Shaping a nanobody against a DUF4249 family protein

A phenylalanine on a β-strand marked the site addressed by this nanobody, its ring sharing the surface with several tyrosines and charged side chains. The target was a DUF4249 family protein from Ignavibacteria. All structures and binding effects described here were model predictions, and experiments might show something different.

Target sequence: MKKFLEILLITTMLLFFSLSCREEVIEPNIFVENVNDPVQLNERNSYTFLLNANSFSMDLTVFPFINSSRSRISVTLIDYQAGYAKLTIQDYDNRERYTYFAAEDISLYTDIIDGYIPESVIIRTEDFSGKIKIELRKSL

Starting nanobody: QVQLQESGGGLVQAGGSLRLSCVASGRTIGEVVMVWFRQAPGKERKFVAAIFRHPTTYAESVKGRFTISRDNAKNTVHLQMNSLKPEDTAVYYCHSFKNSTPDEYWGKGTQVTVSS

Modelled complex:
């Protein structure tokens, strides 16, 4: 009876470690299955853009709901093949404050945006093939 | 002030070659993205080629025919265009920007005309 409980506990702990390892290796569900059909989640203090692109050109202007002059931008790009994605951020004075060009695999790019509230984000692609995630979130 | 000046355009027969140059002043090109765009009459400006830190990238329509390169000593970006087709006829623009900054600039363009 004690040996059976010990084996069960060890097996349970091994299963828990497997789940932990899977979570650590987990590729976020940052990509959509639909080709050339971007998905946006525009929430309070959190904007997410997702695109699975195949030779796709677009120009999208977004108005996130960030109520802070300090935020974090993140970009992930996998399966890059061609073209580019470019984002531009404007403040409430119609000044361009930030530009990011993506044309290679990017495991994770992050940066702090400080000193202005993001009013608009312009996301442009040109003949772009790849899977991209862009996040803009309030930073603490 | 940053300025971009394109040169090397002209008239060429189909199958020929041209080499475009974009000279930058007021900005060191080694740390910025350099892009070639083209605009045919009555059409939108379209991506041709880009050079960034490591990789070069090309529009599908020019892959294998065009080569972008950078000469940091002369602060110049080149576009070598081979096997030219009439569809390559356009004004070619040099474009420059630096990631994580608002700094972006356009040249005035150079005309490329490919006759059949």
């Amino acid at each position: 009876m004690k040996k059976f409980l010990e084996i069960l506990l060890i097996t349970t702990m091994l299963l828990f470690f497997s789940l932990s390892c899977r979570e650590e290796v987990i590729e976020p569900n940052i990509f959509v299955e639909n080709v050339n059909d971007p998905v946006q989640l525009n929430e309070r203090n959190s904007y997410t853009f997702l695109l699975n692109a195949n030779s796709f050109s677009m120009d999208l202007t977004v108005f996130p709901f960030i109520n802070s002059s300090r935020s974090r931008i993140s970009v992930t790009l996998i399966d890059y093949q061609a073209g580019y994605a470019k984002l531009t951020i404007q403040d409430y004075d119609n000044r361009e404050r930030y530009t990011y060009f993506a044309a290679e695999d990017i495991s994770l790019y992050t940066d702090i945006i400080d000193g202005y509230i993001p009013e608009s984000v312009i996301i442009r692609t040109e003949d772009f093939s790849g899977k991209i995630k862009i996040e803009l979130r309030k930073s603490l | 002030q940053v300025q971009l000046q394109e040169s090397g355009g002209g008239l060429v027969q189909a199958g020929g070659s041209l080499r475009l140059s974009c000279v930058a002043s007021g900005r060191t090109i080694g740390e910025v993205v350099m892009v070639w765009f083209r605009q045919a009459p009555g059409k939108e400006r379209k991506f041709v080629a880009a050079i960034f830190r490591h990789p070069t990238t090309y529009a599908e329509s020019v892959k294998g025919r065009f080569t972008i390169s950078r000469d940091n000593a002369k602060n110049t970006v080149h576009l070598q265009m081979n096997s030219l087709k009439p569809e390559d006829t356009a004004v070619y623009y040099c474009h420059s920007f630096k990631n994580s900054t608002p700094d972006e600039y356009w040249g005035k363009g150079t005309q490329v005309t490919v006759s059949s």

Residues were numbered sequentially along each chain, without an antibody numbering scheme. In the starting model, the target's Phe101 lay against nanobody residues Val33, Ala50, Phe97 and Asn99, while its Tyr84 met framework residues Phe37 and Phe47. The nanobody's CDR3 loop formed backbone hydrogen bonds with target Thr99. Every mutation was made in the nanobody, and each mutant was built from and compared with the best design so far, the current lead.

Changing Thr101 to Leu in CDR3 decreased predicted affinity. The threonine had bonded through its backbone to target Thr99, and the mutant could not be placed reliably on the target. Leucine retains those backbone groups, so the contacts alone did not explain the loss. The starting design remained the current lead.

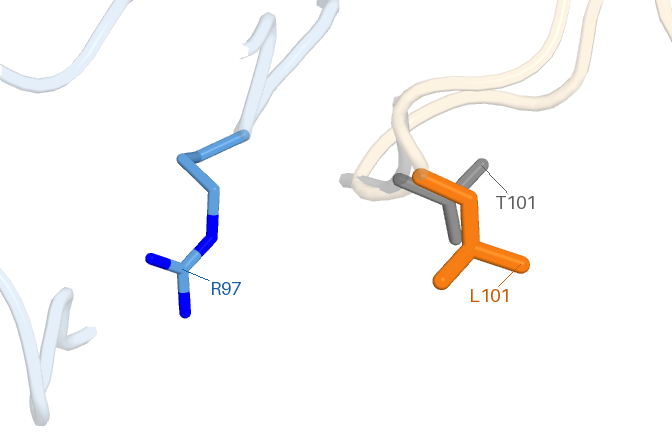
Thr101 to Leu near target Arg97, with the old side chain in gray, the new one in orange and the target in blue. Each close-up shows one of several predicted models, with close polar atoms joined by dashes; the text follows the consensus of the predictions, so the two can differ.

Combining Ala50 to Arg, Thr57 to Ile and Glu104 to Met weakened predicted binding. In CDR2, Ala50 had touched target Phe101 and Thr57 had hydrogen-bonded to target Tyr80, while Glu104 in CDR3 had formed a salt bridge with target Lys86. No dependable binding mode emerged, and the mutations were dropped. Crowding by arginine or the loss of either polar group could have been responsible.

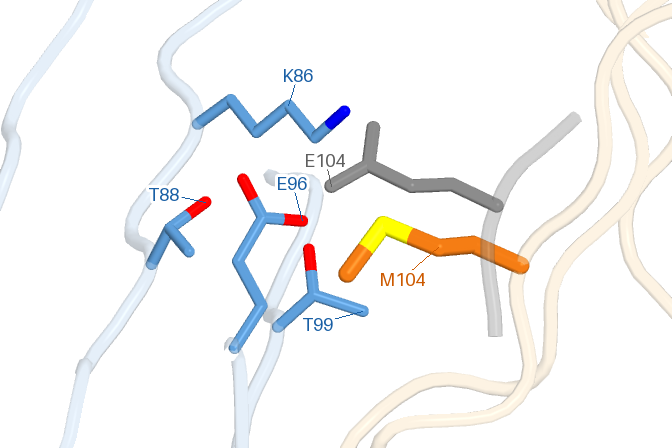
Glu104 to Met, with target Lys86, Thr88, Glu96 and Thr99.

With Val35 to Ile in CDR1, predicted affinity increased. Valine had made no lasting contact, whereas isoleucine reached the rings of target Tyr84 and Phe101. Nanobody Phe52 also settled against target Phe101, and the backbone of nanobody Lys98 bonded to target Thr99. The extra carbon probably filled a small hydrophobic gap. This mutant became the current lead.

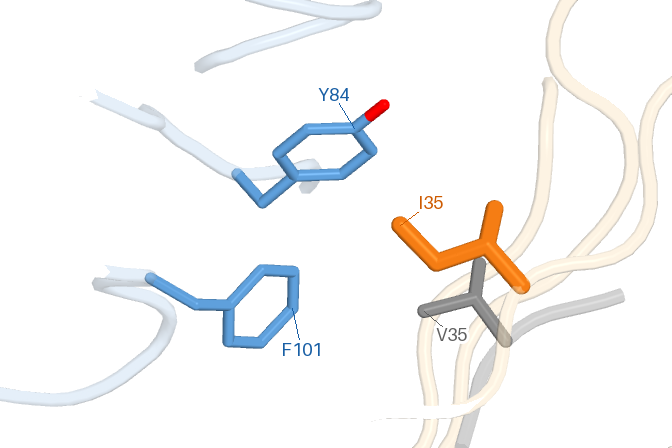
Val35 to Ile, with target Tyr84 and Phe101.

The CDR2 mutation Phe52 to Asn gave weaker predicted binding. Asparagine did not maintain the contact with target Phe101, and nanobody Ile35 and Phe97 lost their packing against target Tyr84 and Lys86, respectively. A new hydrogen bond from the framework backbone to target Glu126 did not compensate. A small polar group seemed a poor partner for the target's ring, and Phe52 was retained.

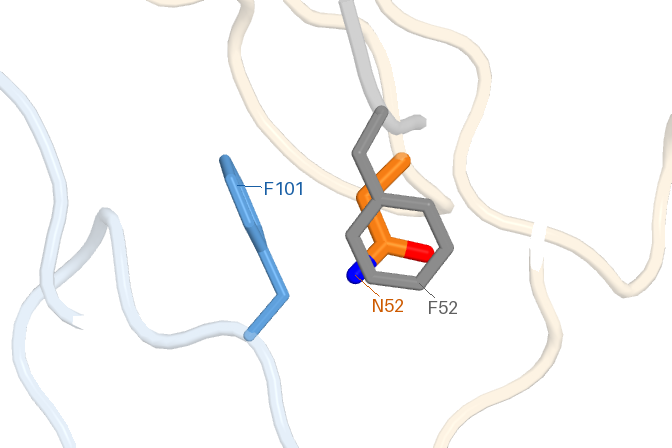
Phe52 to Asn beside target Phe101.

Mutating Pro102 to Val in CDR3 lowered predicted affinity. Valine preserved the contact with target Arg97 and added target Glu96, but elsewhere nanobody Ile35 parted from target Tyr84, and Phe52 from target Phe101. Proline restricts backbone rotation and may have held the loop in a shape that suited the wider interface. It stayed in place.

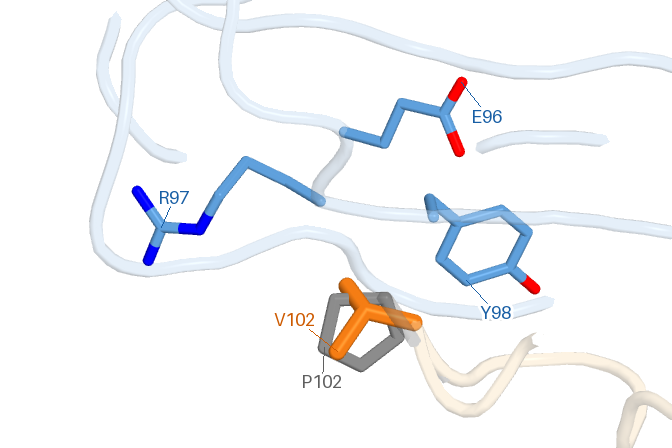
Pro102 to Val, with target Glu96, Arg97 and Tyr98.

Together, Thr101 to Gly and Asp103 to Gly strengthened predicted binding. Gly101 kept the backbone pairing with target Thr99, and Gly103 grazed target Glu96, where the aspartate had had no regular partner. Nanobody Glu104 gained hydrogen bonds to target Thr88 and Thr99, although Lys98 and Ser100 lost theirs to target Thr99 and Tyr98, respectively. Greater backbone freedom or less negative charge near target Glu96 might have helped. Both glycines were carried forward.

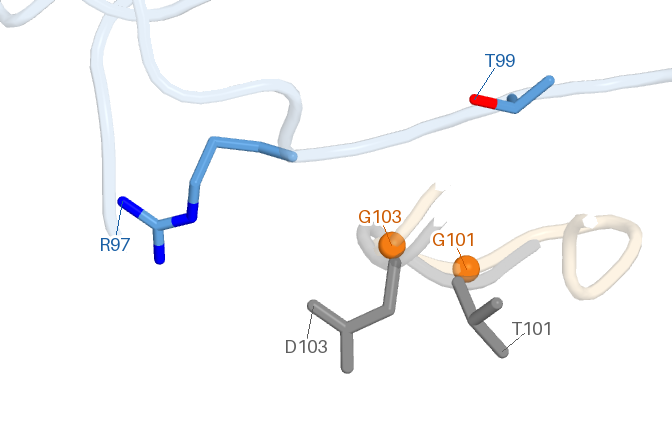
Thr101 to Gly and Asp103 to Gly, with target Arg97 and Thr99.

Val32 to Leu, in CDR1, raised predicted affinity and joined the current lead. Neither side chain had a persistent contact with the target, so the interface offered no direct explanation.

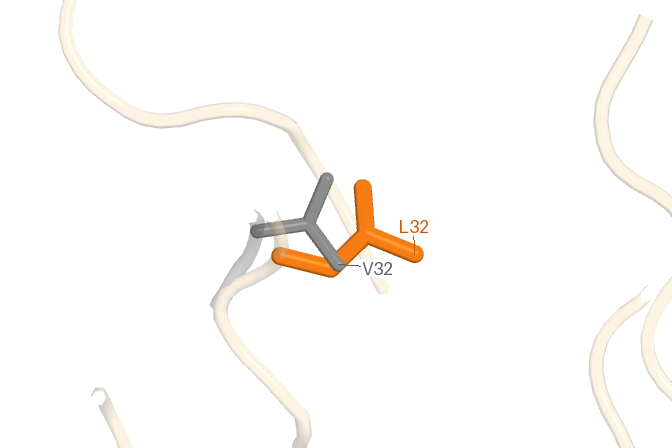
Val32 to Leu, with no target residue near enough to be drawn.

After the CDR3 mutation Ser100 to His, predicted binding was weaker. Histidine kept the backbone pairing with target Thr99 and a hydrogen bond to target Tyr109, but lay against the target's Tyr100 and Tyr109 instead of its Tyr98. Leaving Tyr98 may have cost more than the new ring contacts returned. The current lead was unchanged.

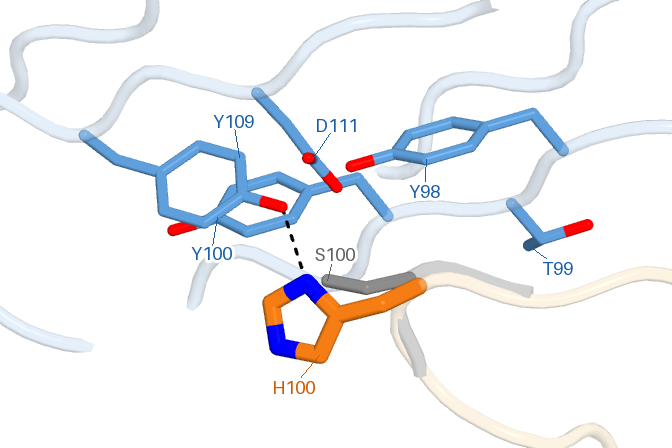
Ser100 to His, with target Tyr98, Thr99, Tyr100, Tyr109 and Asp111.

A mutant carrying Pro55 to Arg, Phe97 to Met and Ser100 to Tyr showed a large decrease in predicted affinity. Pro55 had only skimmed the target, but Phe97 had rested on target Lys86, Thr99 and Phe101, and Ser100 had engaged target Tyr98 and Tyr109. The mutant had no convincing placement and was discarded. Losing the broad face of Phe97 was a plausible cause, though it could not be separated from the added bulk at the other positions.

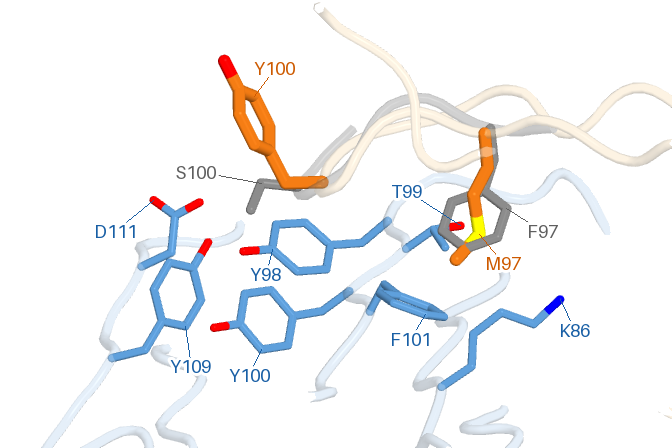
Ser100 to Tyr and Phe97 to Met, with target residues including Lys86, Tyr98, Phe101 and Tyr109.

Val33 to Ile in CDR1 made predicted binding much weaker, and valine was kept. Both side chains touched target Phe101, leaving the size of the loss unexplained by contacts. Perhaps this position was already snug, with no room for the extra carbon that had helped at position 35.

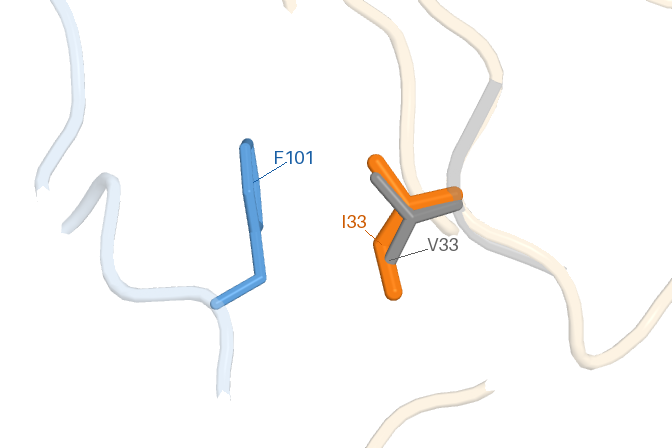
Val33 to Ile beside target Phe101.

When Pro55 to Gly, Ser100 to His and Glu104 to Ser were introduced together, predicted affinity increased. Gly55 gave up proline's glancing contacts, and nearby Phe52 reached target Ala103. His100 lacked serine's hydrogen bond to target Tyr109 but nestled against the target's Tyr98, Tyr100 and Tyr109. Ser104 surrendered the salt bridge to target Lys86 and the bonds to target Thr88 and Thr99, hydrogen-bonding instead to target Glu96, which also paired with the backbone of nanobody Gly103.

The old glutamate had sat close to the like charge of target Glu96, so relief of repulsion may have let the loop settle. Since histidine alone had been unfavorable, the gain apparently depended on one or both accompanying mutations. All three entered the current lead.

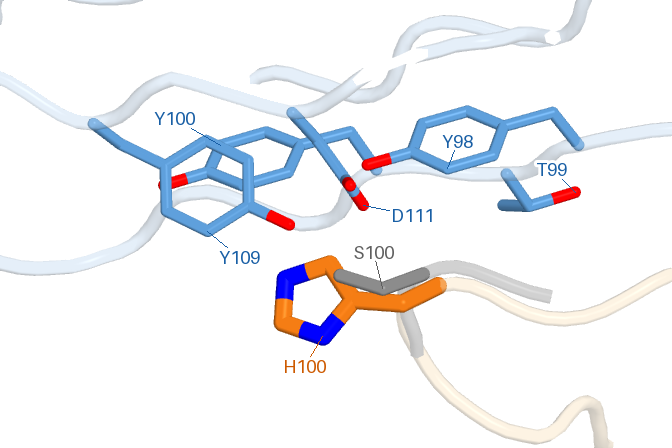
Ser100 to His in the combined mutant, with target Tyr98, Thr99, Tyr100, Tyr109 and Asp111.

Pairing Phe52 to Met with Ala59 to Lys in CDR2 sharply decreased predicted affinity. Methionine still touched target Phe101 and Ala103, and lysine turned a faint contact with target Asp127 into a salt bridge. However, nanobody Glu60 lost its backbone bond to that aspartate, and Thr57 no longer packed against target Gly83. The new ion pair may have shifted the loop, or methionine may have substituted poorly for a flat ring. Neither mutation was kept.

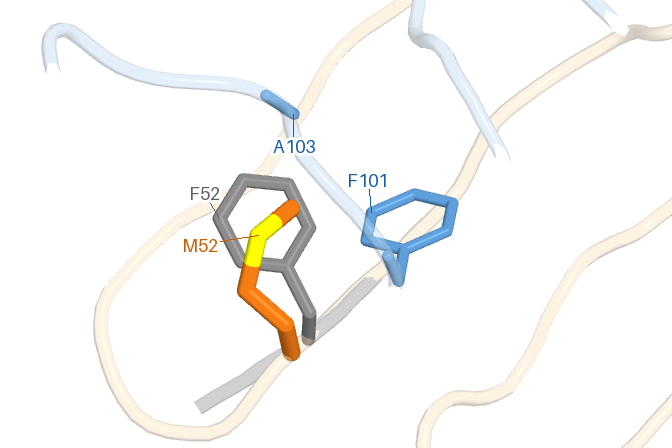
Phe52 to Met, with target Phe101 and Ala103.

His54 to Gly left predicted binding essentially unchanged. This CDR2 histidine had merely brushed target Glu104, and glycine made no regular contact, suggesting that the side chain contributed little. The current lead stood.

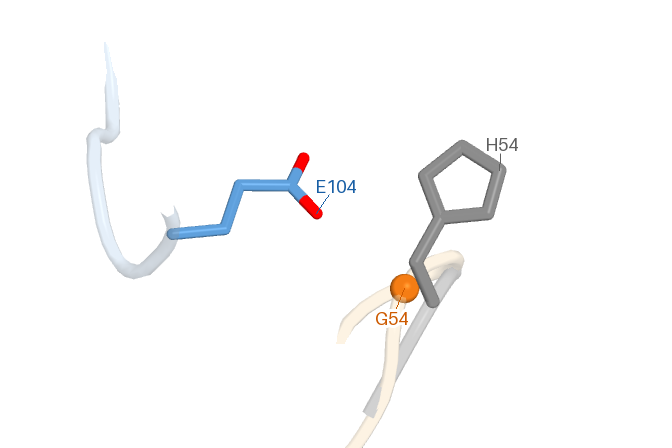
His54 to Gly near target Glu104.

With Ile35 to Trp, predicted binding became far weaker. Isoleucine had rested against target Tyr84, whereas the mutant found no well-defined position on the target. A space that valine underfilled was probably too small for an indole ring, and isoleucine remained.

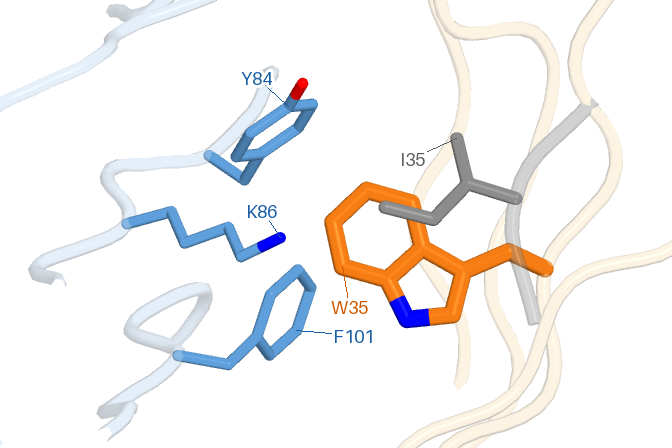
Ile35 to Trp, with target Tyr84, Lys86 and Phe101.

The CDR3 combination of Asn99 to Leu, Pro102 to Gln and Gly103 to Ile greatly reduced predicted affinity. Leucine still touched target Phe101 but could not reproduce asparagine's hydrogen bond to its backbone. Gln102 lost proline's contact with target Arg97, and Ile103 lost the backbone pairing with target Glu96. Nanobody His100 and Ser104 also let go of target Tyr98 and Glu96, respectively. The loop appeared to have loosened along its length, with no single mutation clearly to blame, and the mutant was set aside.

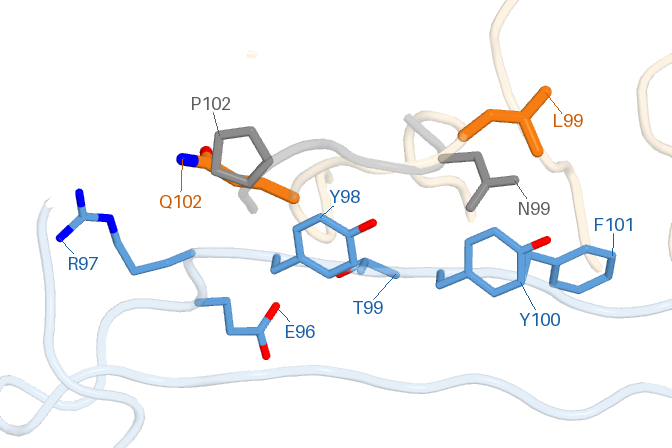
Pro102 to Gln and Asn99 to Leu, along target residues Glu96 through Phe101.

For Gly30 to Ser in CDR1, predicted affinity stayed about the same. Neither residue engaged the target, and the loss of the bond between nanobody Glu60 and target Asp127 carried no evident cost. Glycine was retained.

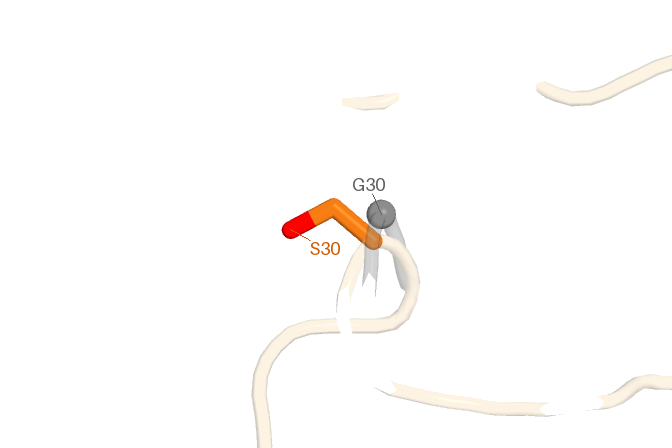
Gly30 to Ser, with no target residue close enough to appear.

Changing Asn99 to Asp produced much weaker predicted binding. Asparagine's packing and side-chain hydrogen bond at target Phe101 gave way to a bond between backbones. Nanobody His100 left target Tyr98 and Thr57 lost its bond to target Gly83, although Lys63 gained a salt bridge to target Asp127. Aspartate resembles asparagine in shape but is charged and lacks the amide hydrogen donor, which likely explained the decrease. Asn99 stayed.

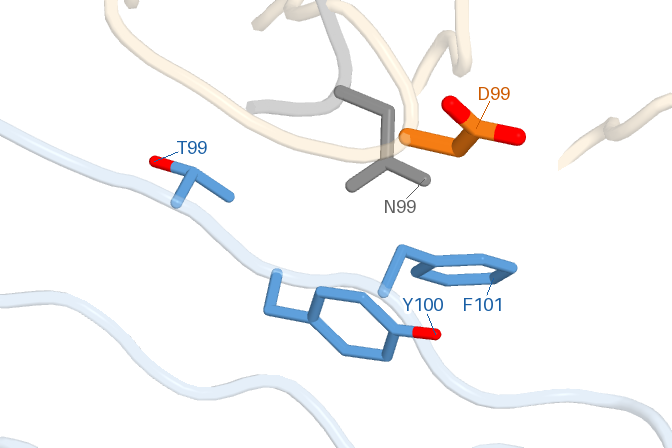
Asn99 to Asp, with target Thr99, Tyr100 and Phe101.

Introducing Ile35 to Tyr, Asn99 to Phe and Ser104 to Lys caused a steep decrease in predicted affinity. The replaced residues had engaged target Tyr84, Phe101 and Glu96, respectively, and no trustworthy complex was obtained. Excess bulk at position 35 and a missing amide at 99 would fit the earlier single mutants, though neither was isolated here. The mutations were not adopted.

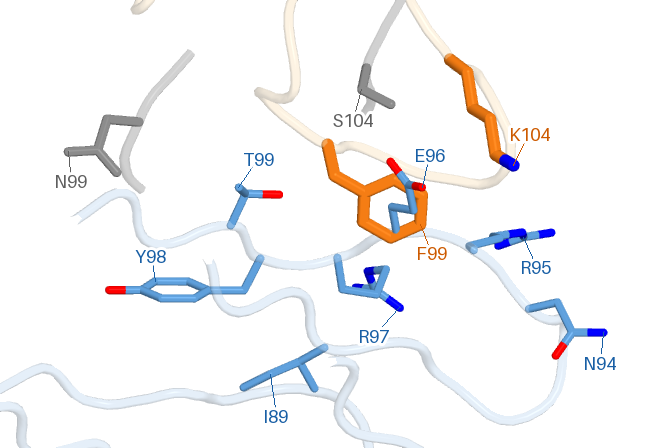
Asn99 to Phe and Ser104 to Lys, laid onto the earlier design's pose, with target Ile89 and Asn94 through Thr99.

The best design overall therefore carried Val32 to Leu, Val35 to Ile, Pro55 to Gly, Ser100 to His, Thr101 to Gly, Asp103 to Gly and Glu104 to Ser. Its predicted binding was far stronger than that of the starting nanobody, and its interface was modelled with confidence.

Final nanobody: QVQLQESGGGLVQAGGSLRLSCVASGRTIGELVMIWFRQAPGKERKFVAAIFRHGTTYAESVKGRFTISRDNAKNTVHLQMNSLKPEDTAVYYCHSFKNHGPGSYWGKGTQVTVSS

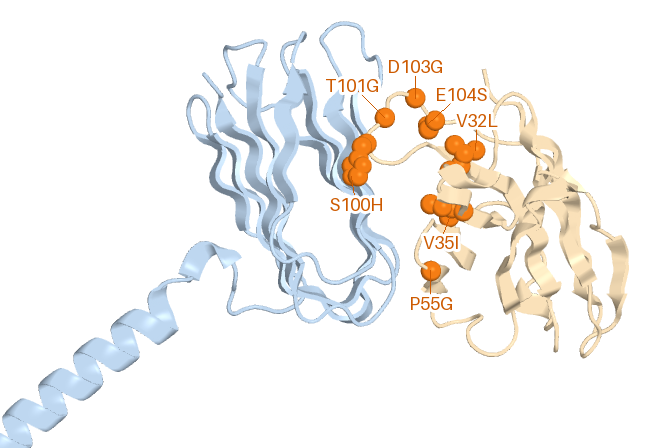
The whole final complex, with the target in pale blue, the nanobody in pale orange and side chains that differ from the start as orange spheres.

Against this target, the predictions favored a closely fitted hydrophobic surface over its Phe101 and Tyr84. The nanobody supplied this with valine at 33, isoleucine at 35 and phenylalanines at 47, 52 and 97, supported by hydrogen bonds from Thr57 to target Tyr80 and from His95 to target Lys86. They also favored a CDR3 that followed the target backbone from Glu96 to Phe101, with a neutral amide at nanobody position 99, proline at 102 and glycines, tested as a pair, at 101 and 103. Histidine at 100 suited the target's tyrosines only in the company of glycine at 55 and a small, uncharged serine at 104. Leucine at 32 was preferred without any steady contact.

The predictions argued against enlarging nanobody Val33, placing an aromatic ring at 35, exchanging Phe52 for a small polar residue, or giving up Asn99 or Pro102. New salt bridges to target Asp127 did not rescue the mutants that formed them, suggesting that close fit and hydrogen bonding along the strand mattered more to predicted affinity than additional charge pairs.